Client: The target is ribosome-binding factor A from Atribacterota. Its sequence: MKSYRSQRLAELIKREIATMVLSDAADPRIKRMTITHVNITPDLKIARIFVTFPGNKNEVEESFQALLKASRFIRSHISQNIRIRYMPEIEFIYDTSLEKAYQVIDLINQIGRKNGS

The starting nanobody: ELQLVESGGGLVQAGGSLTVSCAASGRTPDIDGVGWSRQAPGKERELVAGILRSGITLYADSVKGRFTISRDNAKNTLYLQMNSLKPEDTAMYYCAASPDYRFSPTLGLTFDYWGQGTQVTVSG

Predicted structure:
Amino acid sequence: MKSYRSQRLAELIKREIATMVLSDAADPRIKRMTITHVNITPDLKIARIFVTFPGNKNEVEESFQALLKASRFIRSHISQNIRIRYMPEIEFIYDTSLEKAYQVIDLINQIGRKNGS
Amino acid sequence: ELQLVESGGGLVQAGGSLTVSCAASGRTPDIDGVGWSRQAPGKERELVAGILRSGITLYADSVKGRFTISRDNAKNTLYLQMNSLKPEDTAMYYCAASPDYRFSPTLGLTFDYWGQGTQVTVSG
């Protein structure tokens, strides 16, 4: 069960990043970033920010590279705009949950074809 | 417990090429992100390149266009082809893996499992 404090902080972080991404100053490549969810450890020390990017492989690679370059500025924005006693460490995670599900399905189908053959 | 073993390091002249490889063995959890990081003496460990199971790649700006990461999932082997090597590429090169592809603003791309490293030395 997630604590109320961790849920509230996750919502605030998600909102602040969304606000920054929509600003006129944001890198166009990160403007397409979608935050799928934010997960905060129970001790409130680590905030894991799950992100996706639309587009083909090259567009995703460019967007992810842009996020790497912008990550320090994103952390700074969060710390300036969320009033908390201690800022958690930030981790960005490329959300591959749907891709992983398809890979498992594809592997099962490959094993079935080999055994059926 | 996943074990990562690098090989292929050595001494190379500036402008030369080298391929390092990483073999994974043991229990393999649901690993999606694999990559190479490097650490020069007295410096922090930095990302060189990463690749997801889907084939999505990332490169540090300092190596983009010169280095190529690839993976052979059937052999559980990760490769880094290094071309146009420079003295500043001299470092211990570490193979790394994690269940997801993640990074922090202060540490860059981070991984749960690490090899012991292979030394690459570029003279010049």
């Amino acid at each position: 069960m997630k604590s109320y404090r961790s849920q509230r902080l996750a919502e605030l972080i998600k909102r602040e990043i969304a606000t920054m991404v929509l600003s006129d100053a944001a890198d166009p490549r990160i403007k397409r970033m979608t935050i799928t969810h934010v997960n905060i450890t129970p001790d409130l020390k680590i905030a894991r920010i799950f992100v996706t990017f639309p587009g083909n492989k090259n567009e995703v690679e460019e967007s992810f590279q842009a996020l790497l370059k912008a990550s320090r500025f994103i952390r700074s924005h969060i710390s300036q705009n969320i009033r908390i006693r201690y800022m958690p460490e930030i981790e960005f995670i490329y959300d591959t949950s749907l891709e992983k599900a398809y890979q498992v399905i594809d592997l099962i189908n490959q094993i079935g074809r080999k055994n059926g053959s | 417990e996943l074990q990562l073993v690098e090989s292929g390091g050595g001494l190379v002249q500036a402008g030369g090429s080298l391929t390092v490889s990483c073999a994974a063995s043991g229990r393999t959890p649901d690993i999606d992100g694999v990559g190479w990081s490097r650490q020069a003496p007295g410096k922090e460990r930095e990302l060189v390149a990463g690749i997801l199971r889907s084939g999505i790649t990332l490169y540090a700006d300092s190596v983009k266009g010169r280095f190529t990461i690839s993976r052979d999932n059937a052999k559980n082997t990760l490769y880094l082809q290094m071309n146009s090597l420079k003295p500043e590429d001299t470092a211990m090169y570490y193979c790394a893996a994690s269940p997801d592809y993640r990074f922090s603003p202060t540490l860059g791309l981070t991984f749960d499992y690490w090899g012991q490293g292979t030394q690459v030395t570029v003279s010049g």

What is the site like?

Consultant: It combines a helix, carrying target Phe64, Leu67 and Leu68, with a strand running from Ile90 to Tyr94. The nanobody meets it mainly through CDR2 and CDR3. Numbering is sequential along each chain, with no antibody scheme. All structures and binding effects here are computed, not measured, and may be mistaken.

Client: What do the binder swaps S54L and Y101T do?

Consultant: They are predicted to diminish binding. Originally, Ser54 in CDR2 grazes target Glu99, while Tyr101 in CDR3 rests on target Phe64 and pairs backbones with Tyr94. This candidate cannot be placed reliably. Losing the aromatic ring may hurt, but either swap could be responsible.

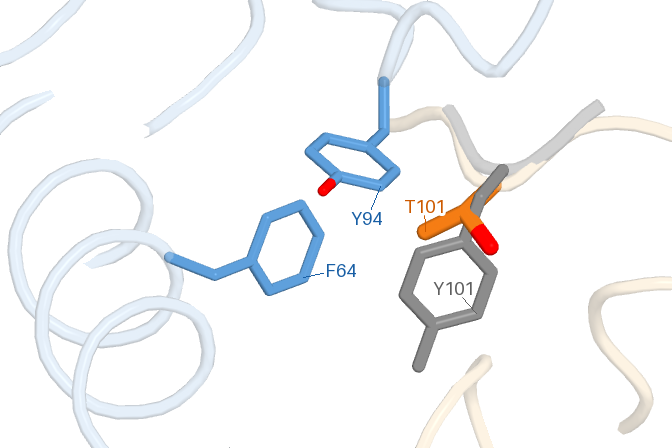
Y101T beside target Phe64 and Tyr94, with the old side chain gray, the new one orange and target residues blue. Here and below, any dashes link polar atoms that lie close in one sampled model; a bond that most other predictions lack is treated as absent in the text.

Client: What about I56V with S104N?

Consultant: Predicted binding is about the same, so the baseline stays. The shorter Val56 keeps target Val60 and Glu61 but loses Tyr94. Asn104 hydrogen-bonds to target Glu89 and the Ile90 backbone, where serine made only light contact. Loss and gain may cancel.

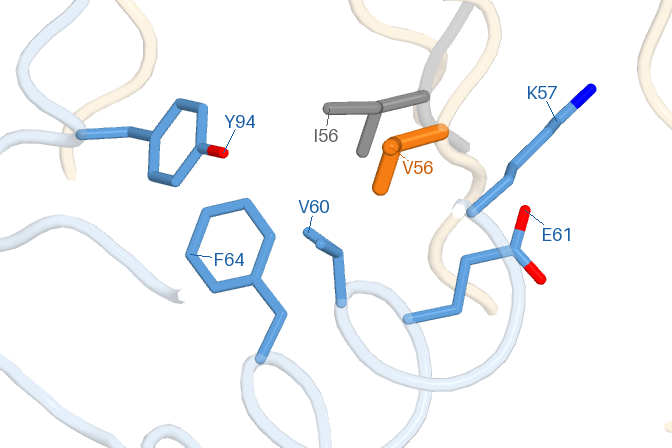
I56V among target Val60, Glu61 and Tyr94.

Client: And G55E with S104I?

Consultant: The modelled interaction gets weaker, with no dependable pose. In the baseline, Gly55's backbone hydrogen-bonds to target Lys57, and Ser104 brushes target Ile90 and Glu91. A larger side chain may fit poorly at either position.

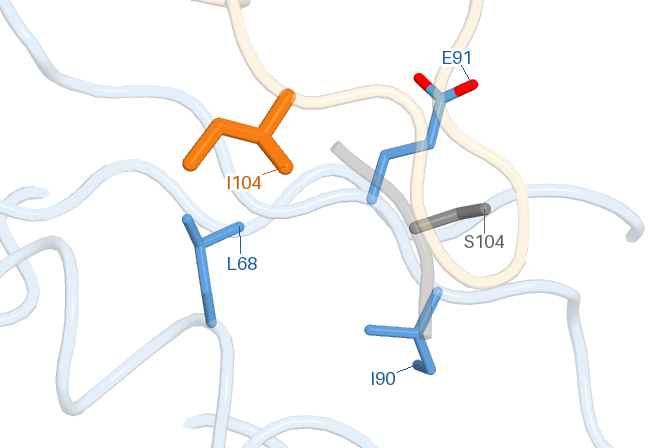
S104I laid onto the baseline pose, near target Leu68, Ile90 and Glu91.

Client: How does S54N with P105W fare?

Consultant: This candidate is predicted to bind worse. Binder Pro105 nestles among target Ser71, Arg72, Arg75 and Ile90. Tryptophan may be too bulky there, though the new pose is uncertain and Asn54 could contribute.

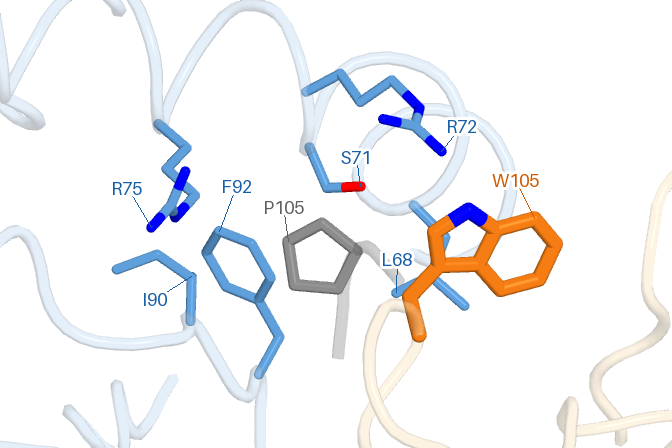
P105W among target Ser71, Arg72, Arg75 and Ile90.

Client: What about P105T alone?

Consultant: The modelled interaction is essentially unchanged, and proline stays. Thr105 gives up target Arg72 but touches Phe92 and hydrogen-bonds to the Ile90 backbone, while binder Ser104 and Thr106 bond to target Glu89. Extra hydrogen bonds need not help, since they replace bonds to water.

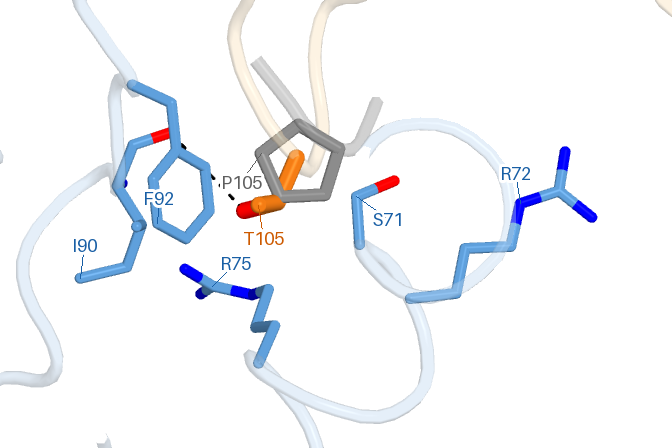
P105T with target Ser71, Arg75, Ile90 and Phe92.

Client: And S54Y with T57A?

Consultant: The pair is predicted to boost binding and becomes the baseline. Tyr54 lies against target Lys57 and Glu61, its backbone bonding to Glu61. Ala57 loses threonine's hydrogen bonds to that glutamate. Binder Leu52 moves from target Tyr94 to Glu61, and binder Arg102 gains a salt bridge to target Glu91. Tyrosine's broad surface may help, but the swaps' effects cannot be separated.

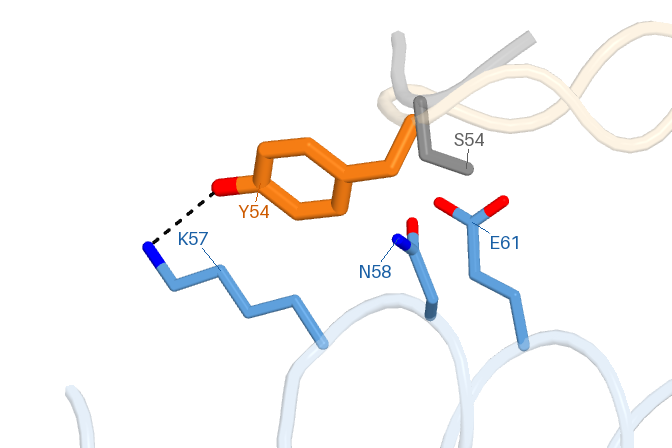
S54Y near target Lys57, Asn58 and Glu61, with the old binder laid onto the new pose.

Client: What does F103I do in CDR3?

Consultant: The modelled interaction gets weaker, so it is not kept. Ile103 retains target Phe64, Leu67, Leu68 and the backbone pairing with Phe92, but no longer reaches Ser71. Binder Thr110 also loses a hydrogen bond to target Glu91. These losses may outweigh new packing by CDR2.

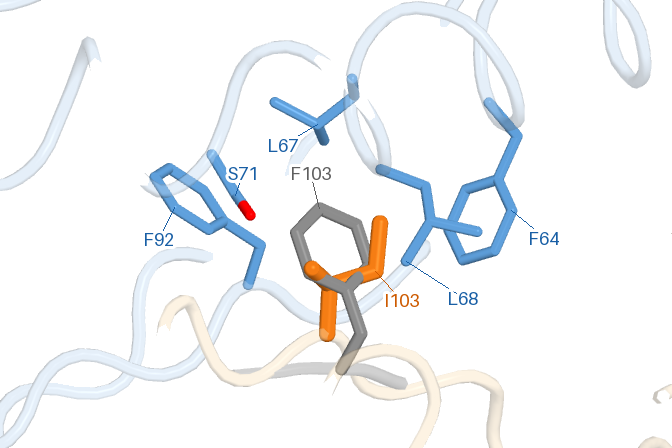
F103I among target Phe64, Leu67, Leu68, Ser71 and Phe92.

Client: And L52N in CDR2?

Consultant: This candidate is predicted to bind better and is the new baseline. Leu52 pressed against target Glu61, whereas Asn52 only skims target Tyr94 and Thr96. The pose shifts: binder Tyr54 leaves target Lys57 and Glu61 for Thr96 and Glu99, and binder Ile56 picks up target Val60. Removing a greasy group from beside a charge may let the loop settle more comfortably.

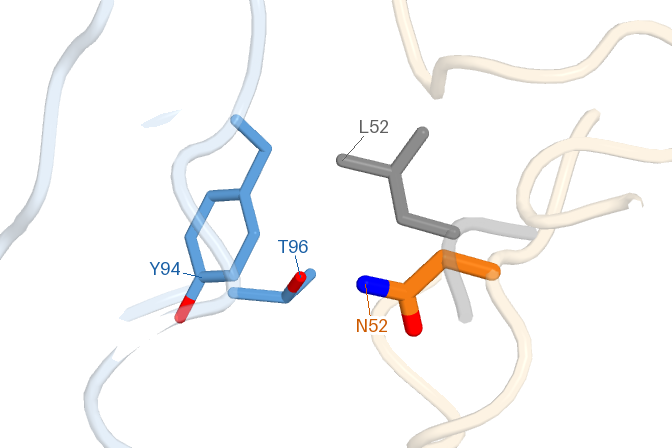
L52N near target Tyr94 and Thr96, with the old binder laid onto the new pose.

Client: How does P105T behave on this baseline?

Consultant: Predicted binding again holds level, and the swap is dropped. Threonine trades target Arg72 for Phe92 and backbone hydrogen bonds with Glu89 and Ile90, apparently an even exchange.

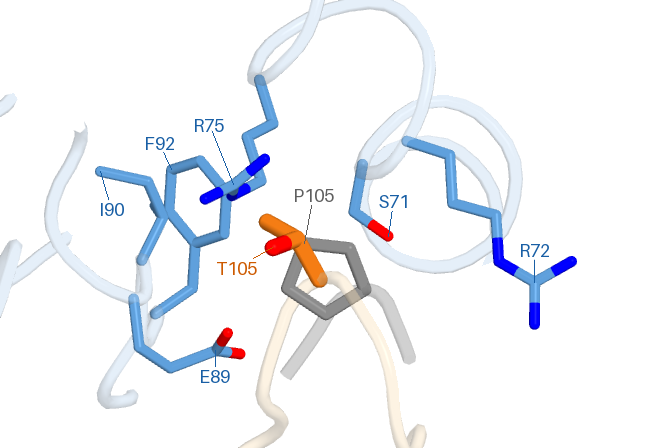
P105T with target Arg72, Glu89, Ile90 and Phe92.

Client: What about N52D with Y54F?

Consultant: The modelled interaction gets far weaker, and no trustworthy pose emerges. Binder Tyr54, which lay against target Thr96, Glu99 and Gln103, loses its hydroxyl, while Asp52 brings negative charge toward an area with target glutamates. Either might explain it.

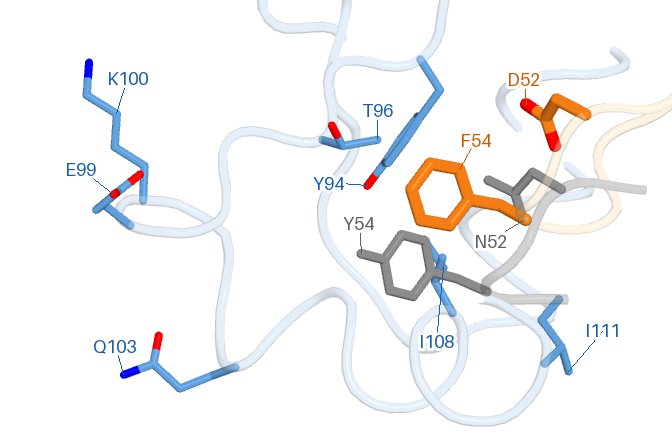
Y54F and N52D near target Tyr94, Thr96, Glu99 and Gln103.

Client: And G55D with S104R?

Consultant: Together they are predicted to diminish binding. Arg104 gains a salt bridge to target Glu91, but Asp55 loses glycine's backbone bond to target Lys57, and binder Pro105 loses its bond to target Arg72. Both candidates with an acid replacing Gly55 fare worse, though both also enlarge Ser104.

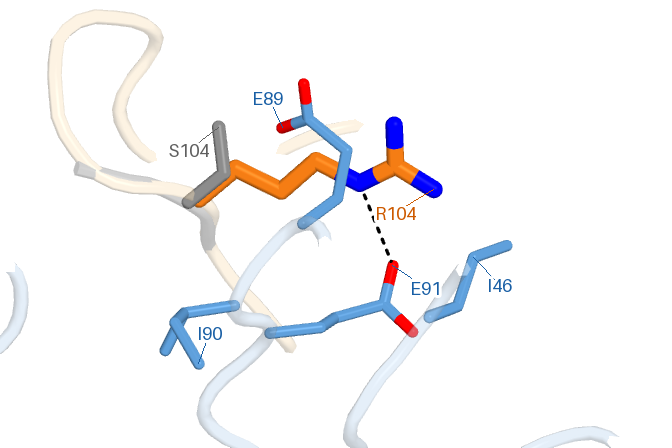
S104R beside target Glu89, Ile90 and Glu91.

Client: What happens with R102F?

Consultant: The candidate is predicted to bind far worse. Binder Arg102 forms a salt bridge with target Glu91 and lies along Ile93. Phenylalanine cannot pair with that charge, a plausible cause, although its own placement is unresolved.

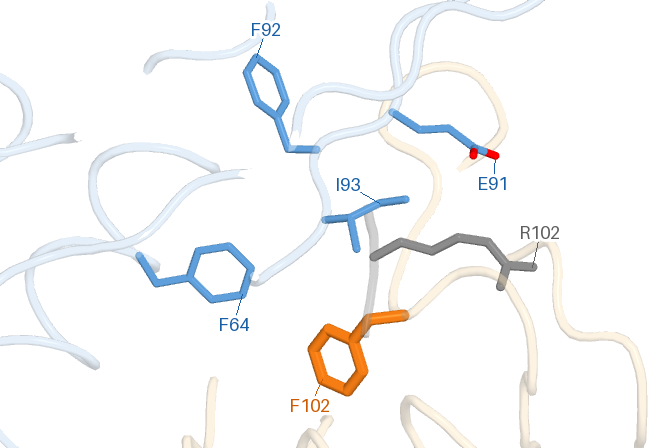
R102F laid onto the baseline pose, near target Glu91 and Ile93.

Client: And N52F?

Consultant: It is predicted to diminish binding sharply. Phe52 gains contact with target Glu61 and Phe64, but binder Tyr54 loses target Thr96, and binder Ile56 loses target Val60 and Tyr94. Binder Arg102 also ends up near the like-charged target Arg48. As with leucine, hydrophobic bulk here seems to displace its neighbours.

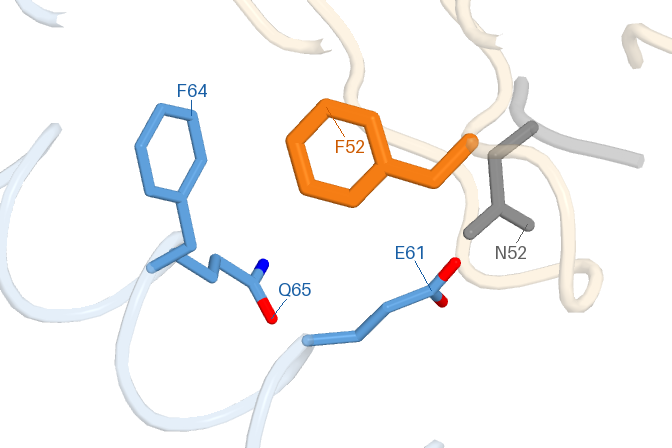
N52F near target Glu61, Phe64 and Gln65, with the old binder laid onto the new pose.

Client: How about D100G with P105S?

Consultant: The modelled interaction gets weaker. Gly100 loses aspartate's contact with target Ile93. Ser105 adds hydrogen bonds to target Glu89 and Ile90 but lacks proline's packing against Arg72 and Ile90. Lost packing or a floppier loop could be the cost, from either swap.

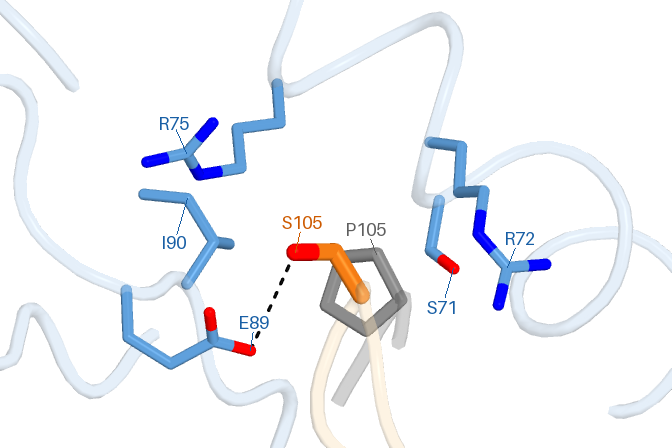
P105S among target Ser71, Arg72, Arg75, Glu89 and Ile90.

Client: What does Y54K do?

Consultant: This candidate is predicted to bind much worse. Tyrosine's contacts with target Thr96, Glu99 and Gln103 vanish, and lysine finds no lasting partner. The pose shifts, and binder Ile56 loses target Tyr94. The ring probably helps seat CDR2 in a way a flexible, charged chain cannot.

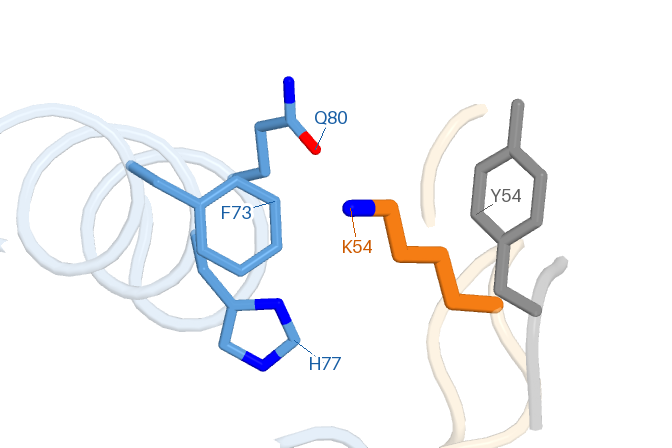
Y54K with target Phe73, His77 and Gln80, the old binder laid onto the new pose.

Client: And F103I on the current baseline?

Consultant: Here the modelled interaction gets stronger, and the swap is kept. Ile103 holds target Phe64, Leu67 and Leu68 and still pairs backbones with Phe92, though it stops packing against that residue. The contacts do not explain the gain. The same swap was unfavourable before L52N, so its effect may depend on how CDR2 seats the binder.

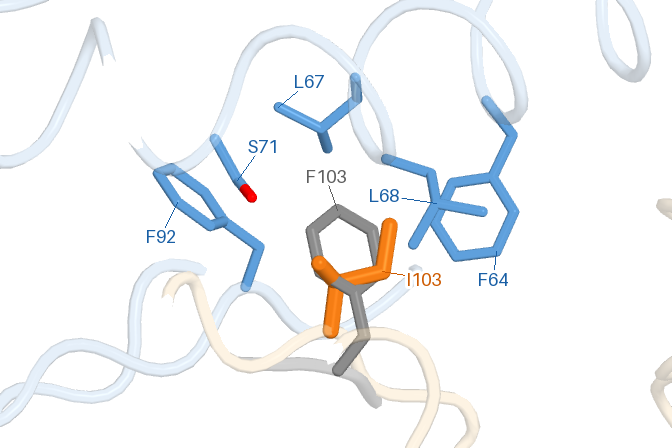
F103I with target Phe64, Leu67, Leu68 and Phe92.

Client: Which candidate comes out best overall?

Consultant: That one, carrying L52N, S54Y, T57A and F103I. It is predicted to bind far better than the start, with a confidently modelled interface. Its sequence: ELQLVESGGGLVQAGGSLTVSCAASGRTPDIDGVGWSRQAPGKERELVAGINRYGIALYADSVKGRFTISRDNAKNTLYLQMNSLKPEDTAMYYCAASPDYRISPTLGLTFDYWGQGTQVTVSG

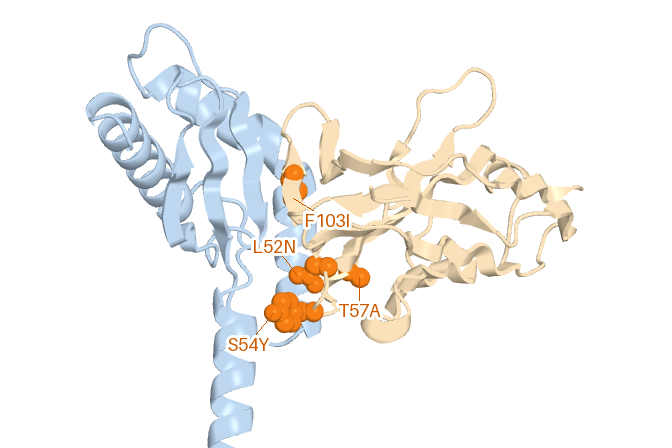
The whole final complex, with the target pale blue, the binder pale orange and side chains that differ from the start as orange spheres.

Client: So what does this target want from a binder?

Consultant: The predictions favor a CDR3 that pairs with the target strand, through the backbones of binder Tyr101 and Ile103 against target Tyr94 and Phe92. Binder position 103 suits a hydrophobic side chain facing target Phe64, Leu67 and Leu68, with isoleucine preferred once Asn52 is present. They also favor arginine at 102, near target Glu91 and Ile93, and a compact proline or threonine at 105.

In CDR2, they favor a small, neutral, polar residue at 52, tyrosine at 54 against target Thr96 and Glu99, and an aliphatic side chain at 56 against target Val60. Along the helix, binder Leu58 covers target Phe64 and Leu68, and framework Asp61 pairs with target Lys69.

On the binder, they argue against hydrophobic bulk at 52, lysine at 54 and phenylalanine at 102. Acids at 52 or 55, trimming 100 or 101, and tryptophan at 105 are also suspect, though each appears only alongside another swap. Extra hydrogen bonds to target Glu89 bring no evident gain in predicted binding.